Nanobody design against an anti-sigma factor from Actinomycetota

Target sequence: MISMVGAGSERDARASIELQPQDEAGNWPMQVLVRGLEPSRDRDDFYELWLTRDGRTIASCGRFIVAGGLTTVQLSVPYGLRRYDGWVVTRAGSDEILLTTS

Starting nanobody (VHH): QVQLQESGGGLVQAGGSLRLSCAASGSISSNNVMGWYRQAPGKEREFVAAIFSLGGTEYADSVKGRFTISRDNAKNTVYLQMNSLKPEDTAVYYCAVLGINSSGDTYWGQGTQVTVSS

Predicted structure:
């Protein structure tokens, strides 16, 4: 389980990530639960999950839309996760970190 | 379709405990997320706890340390052990199945009443 807490303007937001076993092709499936983020206004108003290293956003894990309340998302990434030290969530059109590990 | 049946609600004195159960039936993916929500009169339904298919858990801050969610995947059943109950915990508790698909479809039970008296 990877736990994320609100940062910046979304202090009450939370996310949790359950990594699933790496599949035979080398992908990392994961289930993401997000709550407390502002609902998306349209499909272009997405949120994005990123892997970070040394405080820098490096690799995208996927985009998702938030409808009011709790949102669940299935994502899958082909990355070697050992290369990264953290996770963040951002919103389309902004570099602001809304959710972070650490 | 998924059908959810809650049980275990009732009246209990403050400081007491209750255990809620919810059995899911129908077409249920093995990698679902199950959870509990509650709604007090005149309030919006609020998140209480969730459990991922591999056993990861998440709790609302108001119940962390007092409530424990668990699941039996063989029975498609989720449990909520509620300890150190307070009058503020009085609500209808709803079981939910989340994350069956990435579209965010949610299935709800009918709810079970929990009443905590002072």

The site lies mostly on target strands. The nanobody's CDR2 loop meets the target's Ser16, Glu18, Gln31, Leu33 and Arg35, while CDR1 reaches Gln31 and CDR3 reaches Leu70 and Thr72. Framework residues contact the target's Arg14, Arg35 and Leu70.

Nothing here is measured: all structures and binding effects come from a model. Numbering is sequential along each chain, not by an antibody scheme. Swaps are made in the nanobody, and each design is compared with the template, the best design so far.

1. What does E58D do? In CDR2, Glu58 hydrogen-bonds to the target's Ser16 and forms a salt bridge with its Arg35. Prediction: The swap is expected to enhance affinity, and this design becomes the template. Asp58 keeps both links and also packs against the target's Ser16 and Leu33, so a shorter side chain probably fits more snugly.

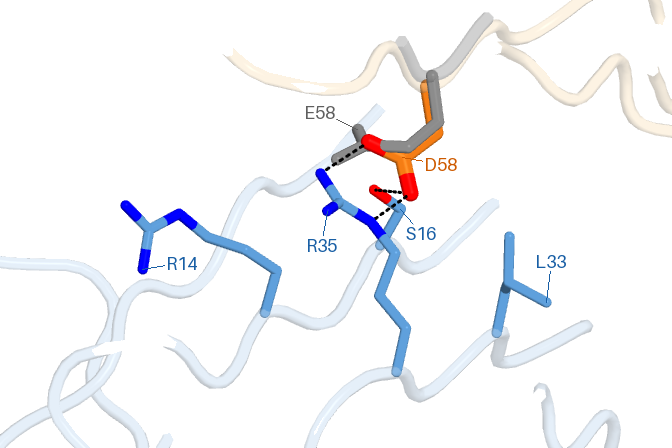
E58D beside target Arg14, Ser16, Leu33 and Arg35, with the old side chain gray, the new one orange and target residues blue. The close-ups each come from a single predicted structure, whose polar contacts are dashed; the discussion ignores those that don't recur across predictions.

2. How does V33I fare? Val33 in CDR1 rests against the target's Thr72. Prediction: The change is computed to be favorable and is carried forward. Ile33 touches both Thr72 and Gln31 on the target. Its extra carbon seems to bridge them, although the nanobody's Tyr37 and Leu98 lose contact with target Leu70.

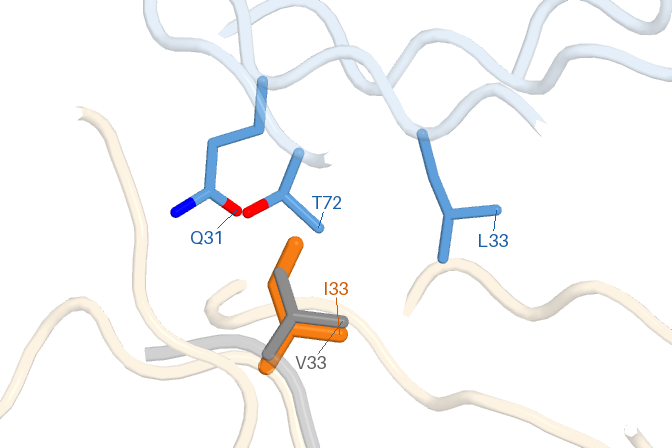
V33I with target Gln31, Leu33 and Thr72.

3. What about G99P/D105E in CDR3? The backbone of Gly99 hydrogen-bonds to target Thr72, while Asp105 has no steady partner on the target. Prediction: The pair is predicted to be helpful, and both swaps enter the template. Pro99 keeps the bond, Glu105 also lacks a steady partner, and the nanobody's Asn101 loses a bond to target Gln74. The contacts do not explain the gain. Proline may stiffen the loop, but neither swap is tested alone.

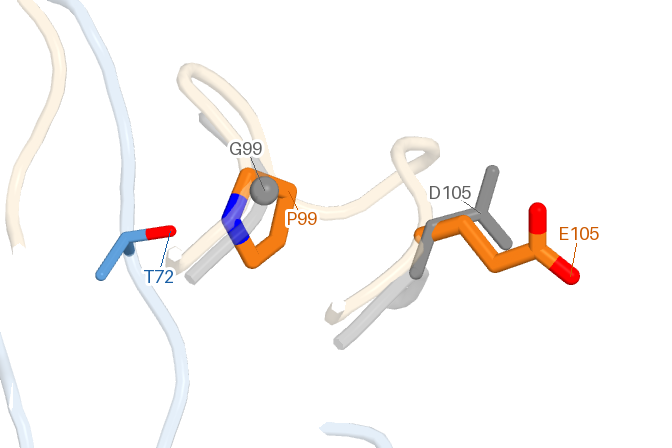
G99P/D105E with target Thr72.

4. What follows from I33P/I100L? Ile33 packs against target Gln31 and Thr72, and Ile100 in CDR3 pairs its backbone with target Gln74. Prediction: This design is less likely to bind, by the model, so the template stays. Both new residues only graze the target. Weaker CDR1 packing, the lost backbone pairing or both could be responsible.

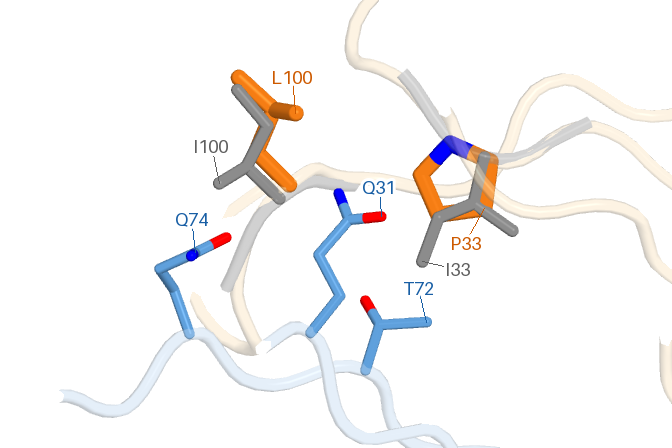
I33P/I100L with target Gln31, Thr72 and Gln74.

5. Does N31T matter? Asn31 in CDR1 makes a backbone hydrogen bond to the target's Gln31. Prediction: The swap is predicted to be harmless but no real gain, and is not kept. Thr31 makes the same bond, which presumably depends little on the side chain.

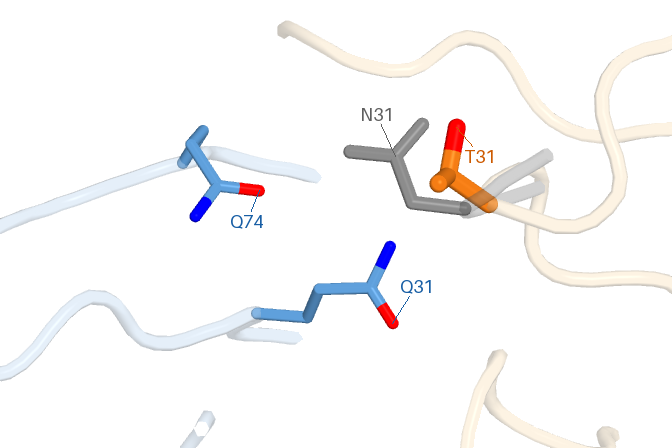
N31T with target Gln31 and Gln74.

6. What does F52E do? The ring of Phe52 in CDR2 lies against target Met1, Ser16, Glu18, Gln31 and Leu33. Prediction: The swap is expected to reduce affinity sharply and is dropped. The model cannot place this nanobody reliably, so new contacts are unknown. An acid is probably ill suited to covering the target's nonpolar Leu33 beside its negatively charged Glu18.

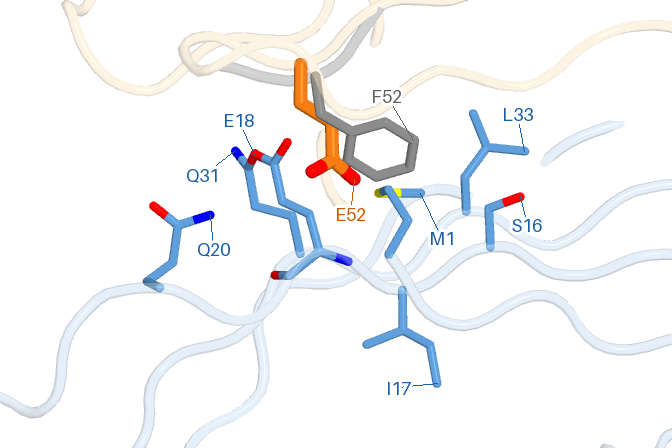
F52E, laid onto the template's pose, with target Met1, Ser16, Glu18, Gln31 and Leu33.

7. How does G56A fare? Gly56 in CDR2 hydrogen-bonds through its backbone to target Glu18. Prediction: The change is computed to be neutral, and the template stands. Ala56 keeps the bond and packs against target Met1 and Glu18. Meanwhile the nanobody's Phe52 leaves Met1 and its Ser53 loses backbone bonds, so gains and losses may cancel.

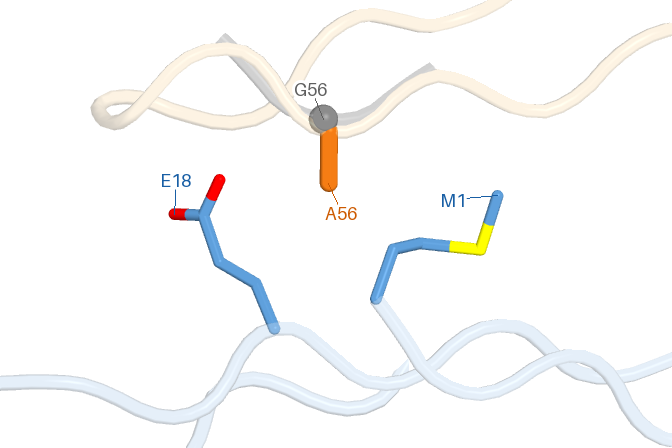
G56A with target Met1 and Glu18.

8. What about T57L/D58Q in CDR2? Thr57 brushes target Met1 and Ser16, while Asp58 bonds to Ser16 and pairs its charge with Arg35. Prediction: Together they are predicted to be harmful, and neither is kept. Leu57 still makes little contact. Gln58 hydrogen-bonds to target Ser16 and Arg35 but forms no salt bridge, and the nanobody's Ser53 loses backbone bonds. The longer side chain at 58 may shift the loop, though Leu57 could contribute.

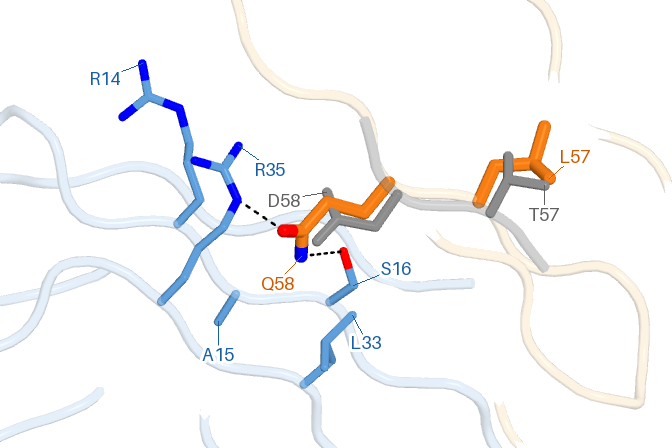
T57L/D58Q with target Arg14, Ser16, Leu33 and Arg35.

9. What follows from I33V/D58E/S103P? Ile33 touches target Gln31 and Thr72, Asp58 engages Ser16 and Arg35, and Ser103 in CDR3 has no lasting contact. Prediction: By the model, this design is much less likely to bind, and it is set aside. Val33 loses target Gln31, Glu58 no longer packs against Ser16, and Pro103 skims Ala67 and Thr71. Undoing two earlier gains probably explains much of the drop, leaving the proline's share unclear.

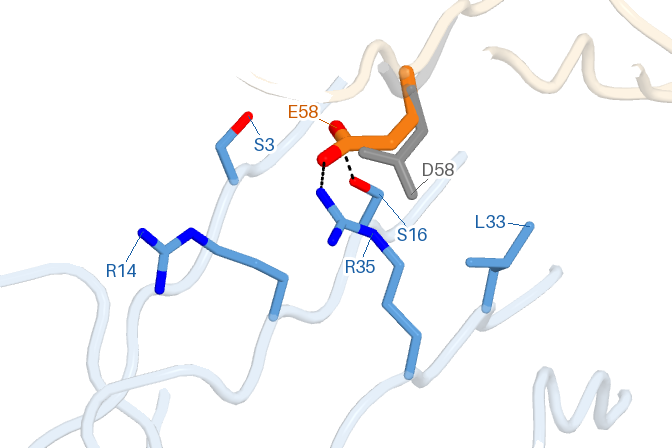
D58E with target Ser3, Arg14, Ser16, Leu33 and Arg35.

10. What does I33G/N101D/S102Y do? Ile33 spans target Gln31 and Thr72. In CDR3, Asn101 lightly touches target Thr72 and Val73, and Ser102 pairs its backbone with Thr72. Prediction: The combination is computed to be strongly unfavorable and is discarded. Tyr102 keeps the pairing and reaches target Phe64, Asp101 remains peripheral, and Gly33 has no steady contact. Lost packing at 33 is a plausible cause, though not an isolated one.

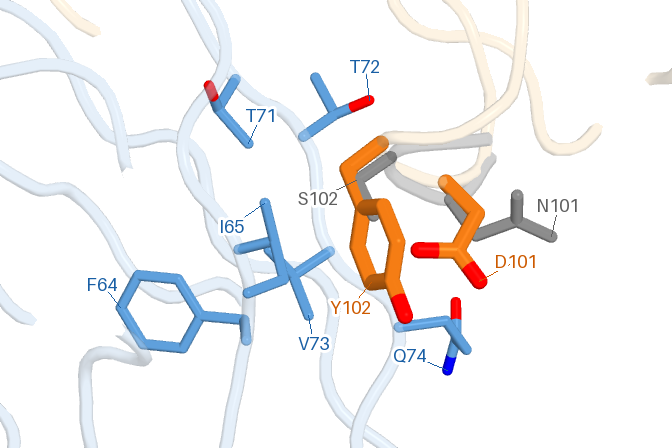
N101D/S102Y with target Phe64, Thr72, Val73 and Gln74.

11. How does P99Y fare? Pro99 makes a backbone hydrogen bond to target Thr72. Prediction: Tyrosine is expected to reduce affinity, so proline stays. The bond survives, but the nanobody's Ser102 loses its pairing with target Thr72 and its Ile33 leaves target Gln31. Renewed packing on target Leu70 apparently does not compensate. Proline may hold CDR3 in a shape that suits this strand.

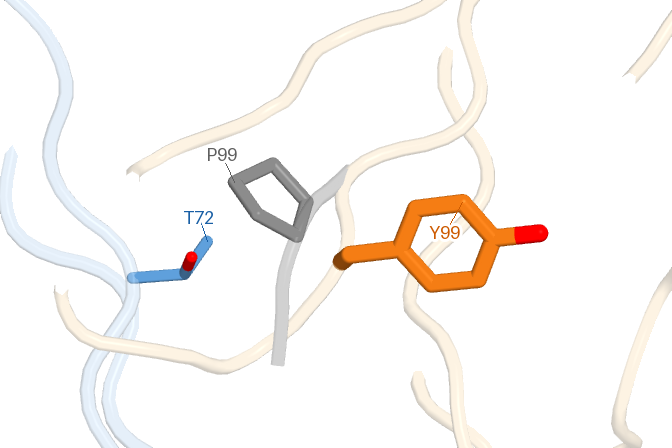
P99Y with target Thr72.

12. What about F52N/I100T/N101S? Phe52 covers the patch around target Leu33, Ile100 pairs with the backbone of Gln74, and Asn101 grazes Thr72 and Val73. Prediction: These swaps are predicted to be very harmful and are not kept. No trustworthy arrangement of the complex emerges. Losing nonpolar bulk at 52 is a likely factor, but the CDR3 swaps may also matter.

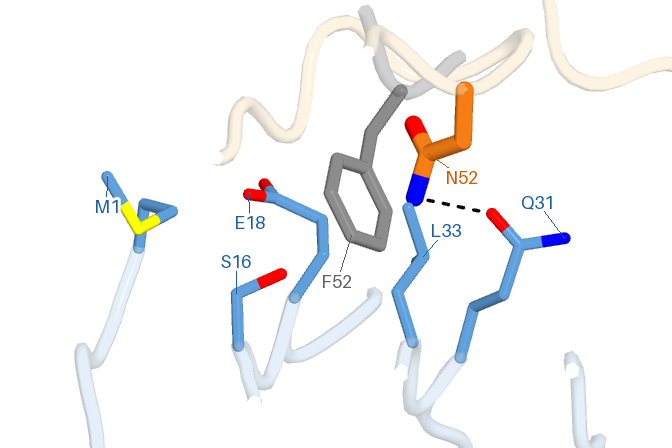
F52N with target Met1, Ser16, Glu18, Gln31 and Leu33.

13. What follows from F52G? Phe52 contacts target Met1, Ser16, Glu18, Gln31 and Leu33. Prediction: Expected affinity is greatly reduced, and the template stands. Gly52 only brushes target Met1 and Glu18, and the nanobody's Ser53 loses its bonds to target Gln31. Because this swap adds no charge, it suggests that filling the space matters in itself.

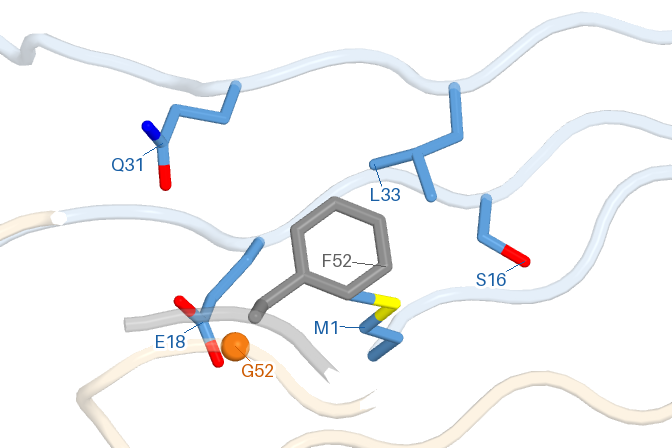
F52G with target Met1, Ser16, Glu18, Gln31 and Leu33.

14. What does I33V/D58E/P99R do? Ile33 packs on target Gln31 and Thr72, Asp58 engages Ser16 and Arg35, and Pro99 bonds to Thr72. Prediction: The model makes this design far less likely to bind, so it is dropped. Val33 and Glu58 lose packing as in design 9, and both Arg99 and the nanobody's Ser102 lack backbone bonds to target Thr72. Losses in all three loops probably add up.

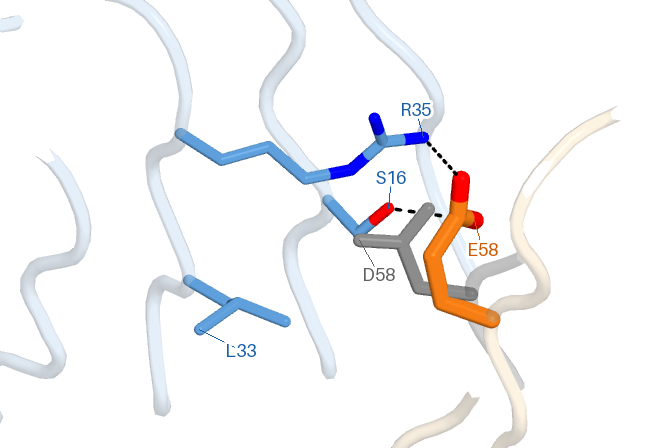
D58E with target Ser16, Leu33 and Arg35.

15. How does D58L fare? Asp58 hydrogen-bonds to target Ser16 and forms a salt bridge with Arg35. Prediction: Affinity is expected to stay about the same, and the template keeps Asp58. Leu58 trades those links for packing against target Arg14, Ala15, Ser16, Leu33 and Arg35, so the salt bridge appears replaceable. Leucine and aspartate share a branched shape, shorter than glutamate or glutamine, which may matter more than charge.

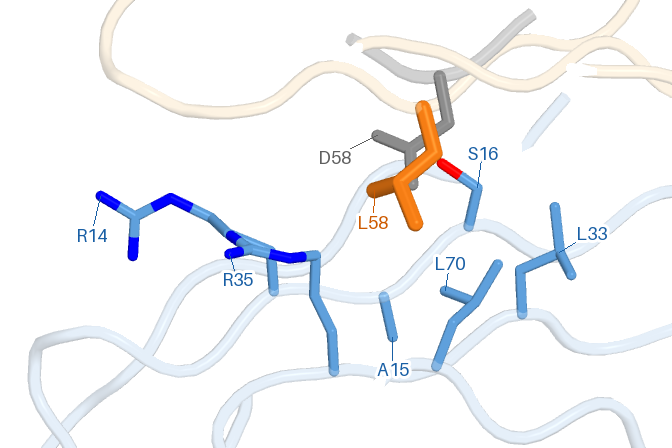
D58L with target Arg14, Ala15, Ser16, Leu33 and Arg35.

16. What about F52L/G56K/S102N? Phe52 covers the patch around target Leu33, Gly56 bonds to Glu18, and Ser102 pairs with the backbone of Thr72. Prediction: The trio is computed to be favorable and becomes the template. Leu52 still packs against target Glu18, Gln31 and Leu33. Lys56 keeps the backbone bond, lies along target Met1, Ile2, Ser16 and Glu18, and hydrogen-bonds to Ser3. Asn102 bonds to the backbone of target Ile65, and the nanobody's Ser53 gains bonds to target Glu18 and Gln20. Leucine plausibly preserves the nonpolar center while lysine widens the interface, but no single swap can be credited.

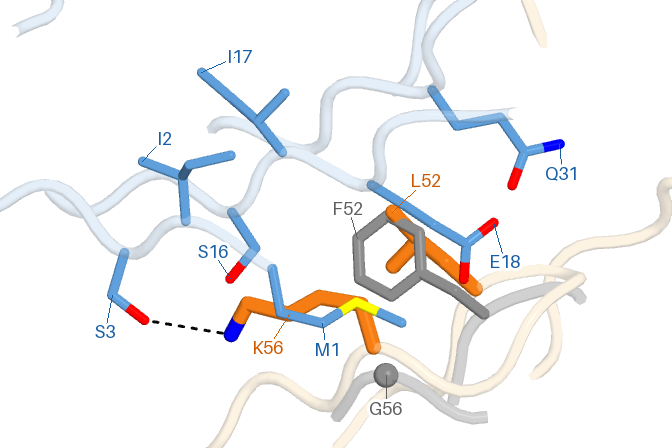
F52L/G56K with target Met1, Ile2, Ser3, Ser16, Glu18 and Gln31.

Design 16 is the best overall and carries V33I/F52L/G56K/E58D/G99P/S102N/D105E. It has a confidently modelled interface and is predicted to be far more likely to bind than the starting nanobody.

Final sequence: QVQLQESGGGLVQAGGSLRLSCAASGSISSNNIMGWYRQAPGKEREFVAAILSLGKTDYADSVKGRFTISRDNAKNTVYLQMNSLKPEDTAVYYCAVLPINNSGETYWGQGTQVTVSS

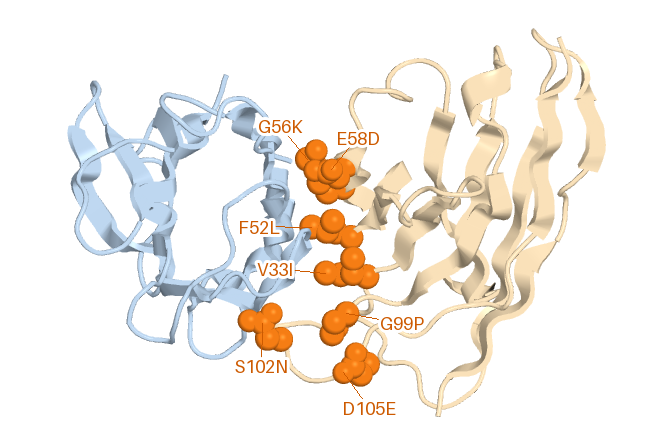
The whole final complex, with the target pale blue, the nanobody pale orange and side chains that differ from the start as orange spheres.

What does this target want from a binder? The predictions favor an interface centered on CDR2. Nanobody position 52 calls for a sizeable nonpolar side chain over target Leu33, either phenylalanine or, in the final combination, leucine. Positions 53 to 56 supply backbone bonds to target Glu18. Position 58 suits aspartate or leucine near target Ser16 and Arg35, and position 33 suits isoleucine between target Gln31 and Thr72.

In CDR3, the predictions favor proline at 99 and backbone bonds along the target strand bearing Thr72 and Gln74. Lys56 and Asn102 extend the contacts, though they are supported only together with Leu52. Framework Phe47 and Asp61 retain their contacts with target Arg35 and Leu70, and with Arg14, respectively, but are never varied.

The predictions argue against glutamate or glycine at 52, glutamate at 58, valine at 33 and tyrosine at 99. Asparagine at 52, glutamine at 58, glycine or proline at 33 and arginine at 99 also look unfavorable, but appear only alongside other swaps.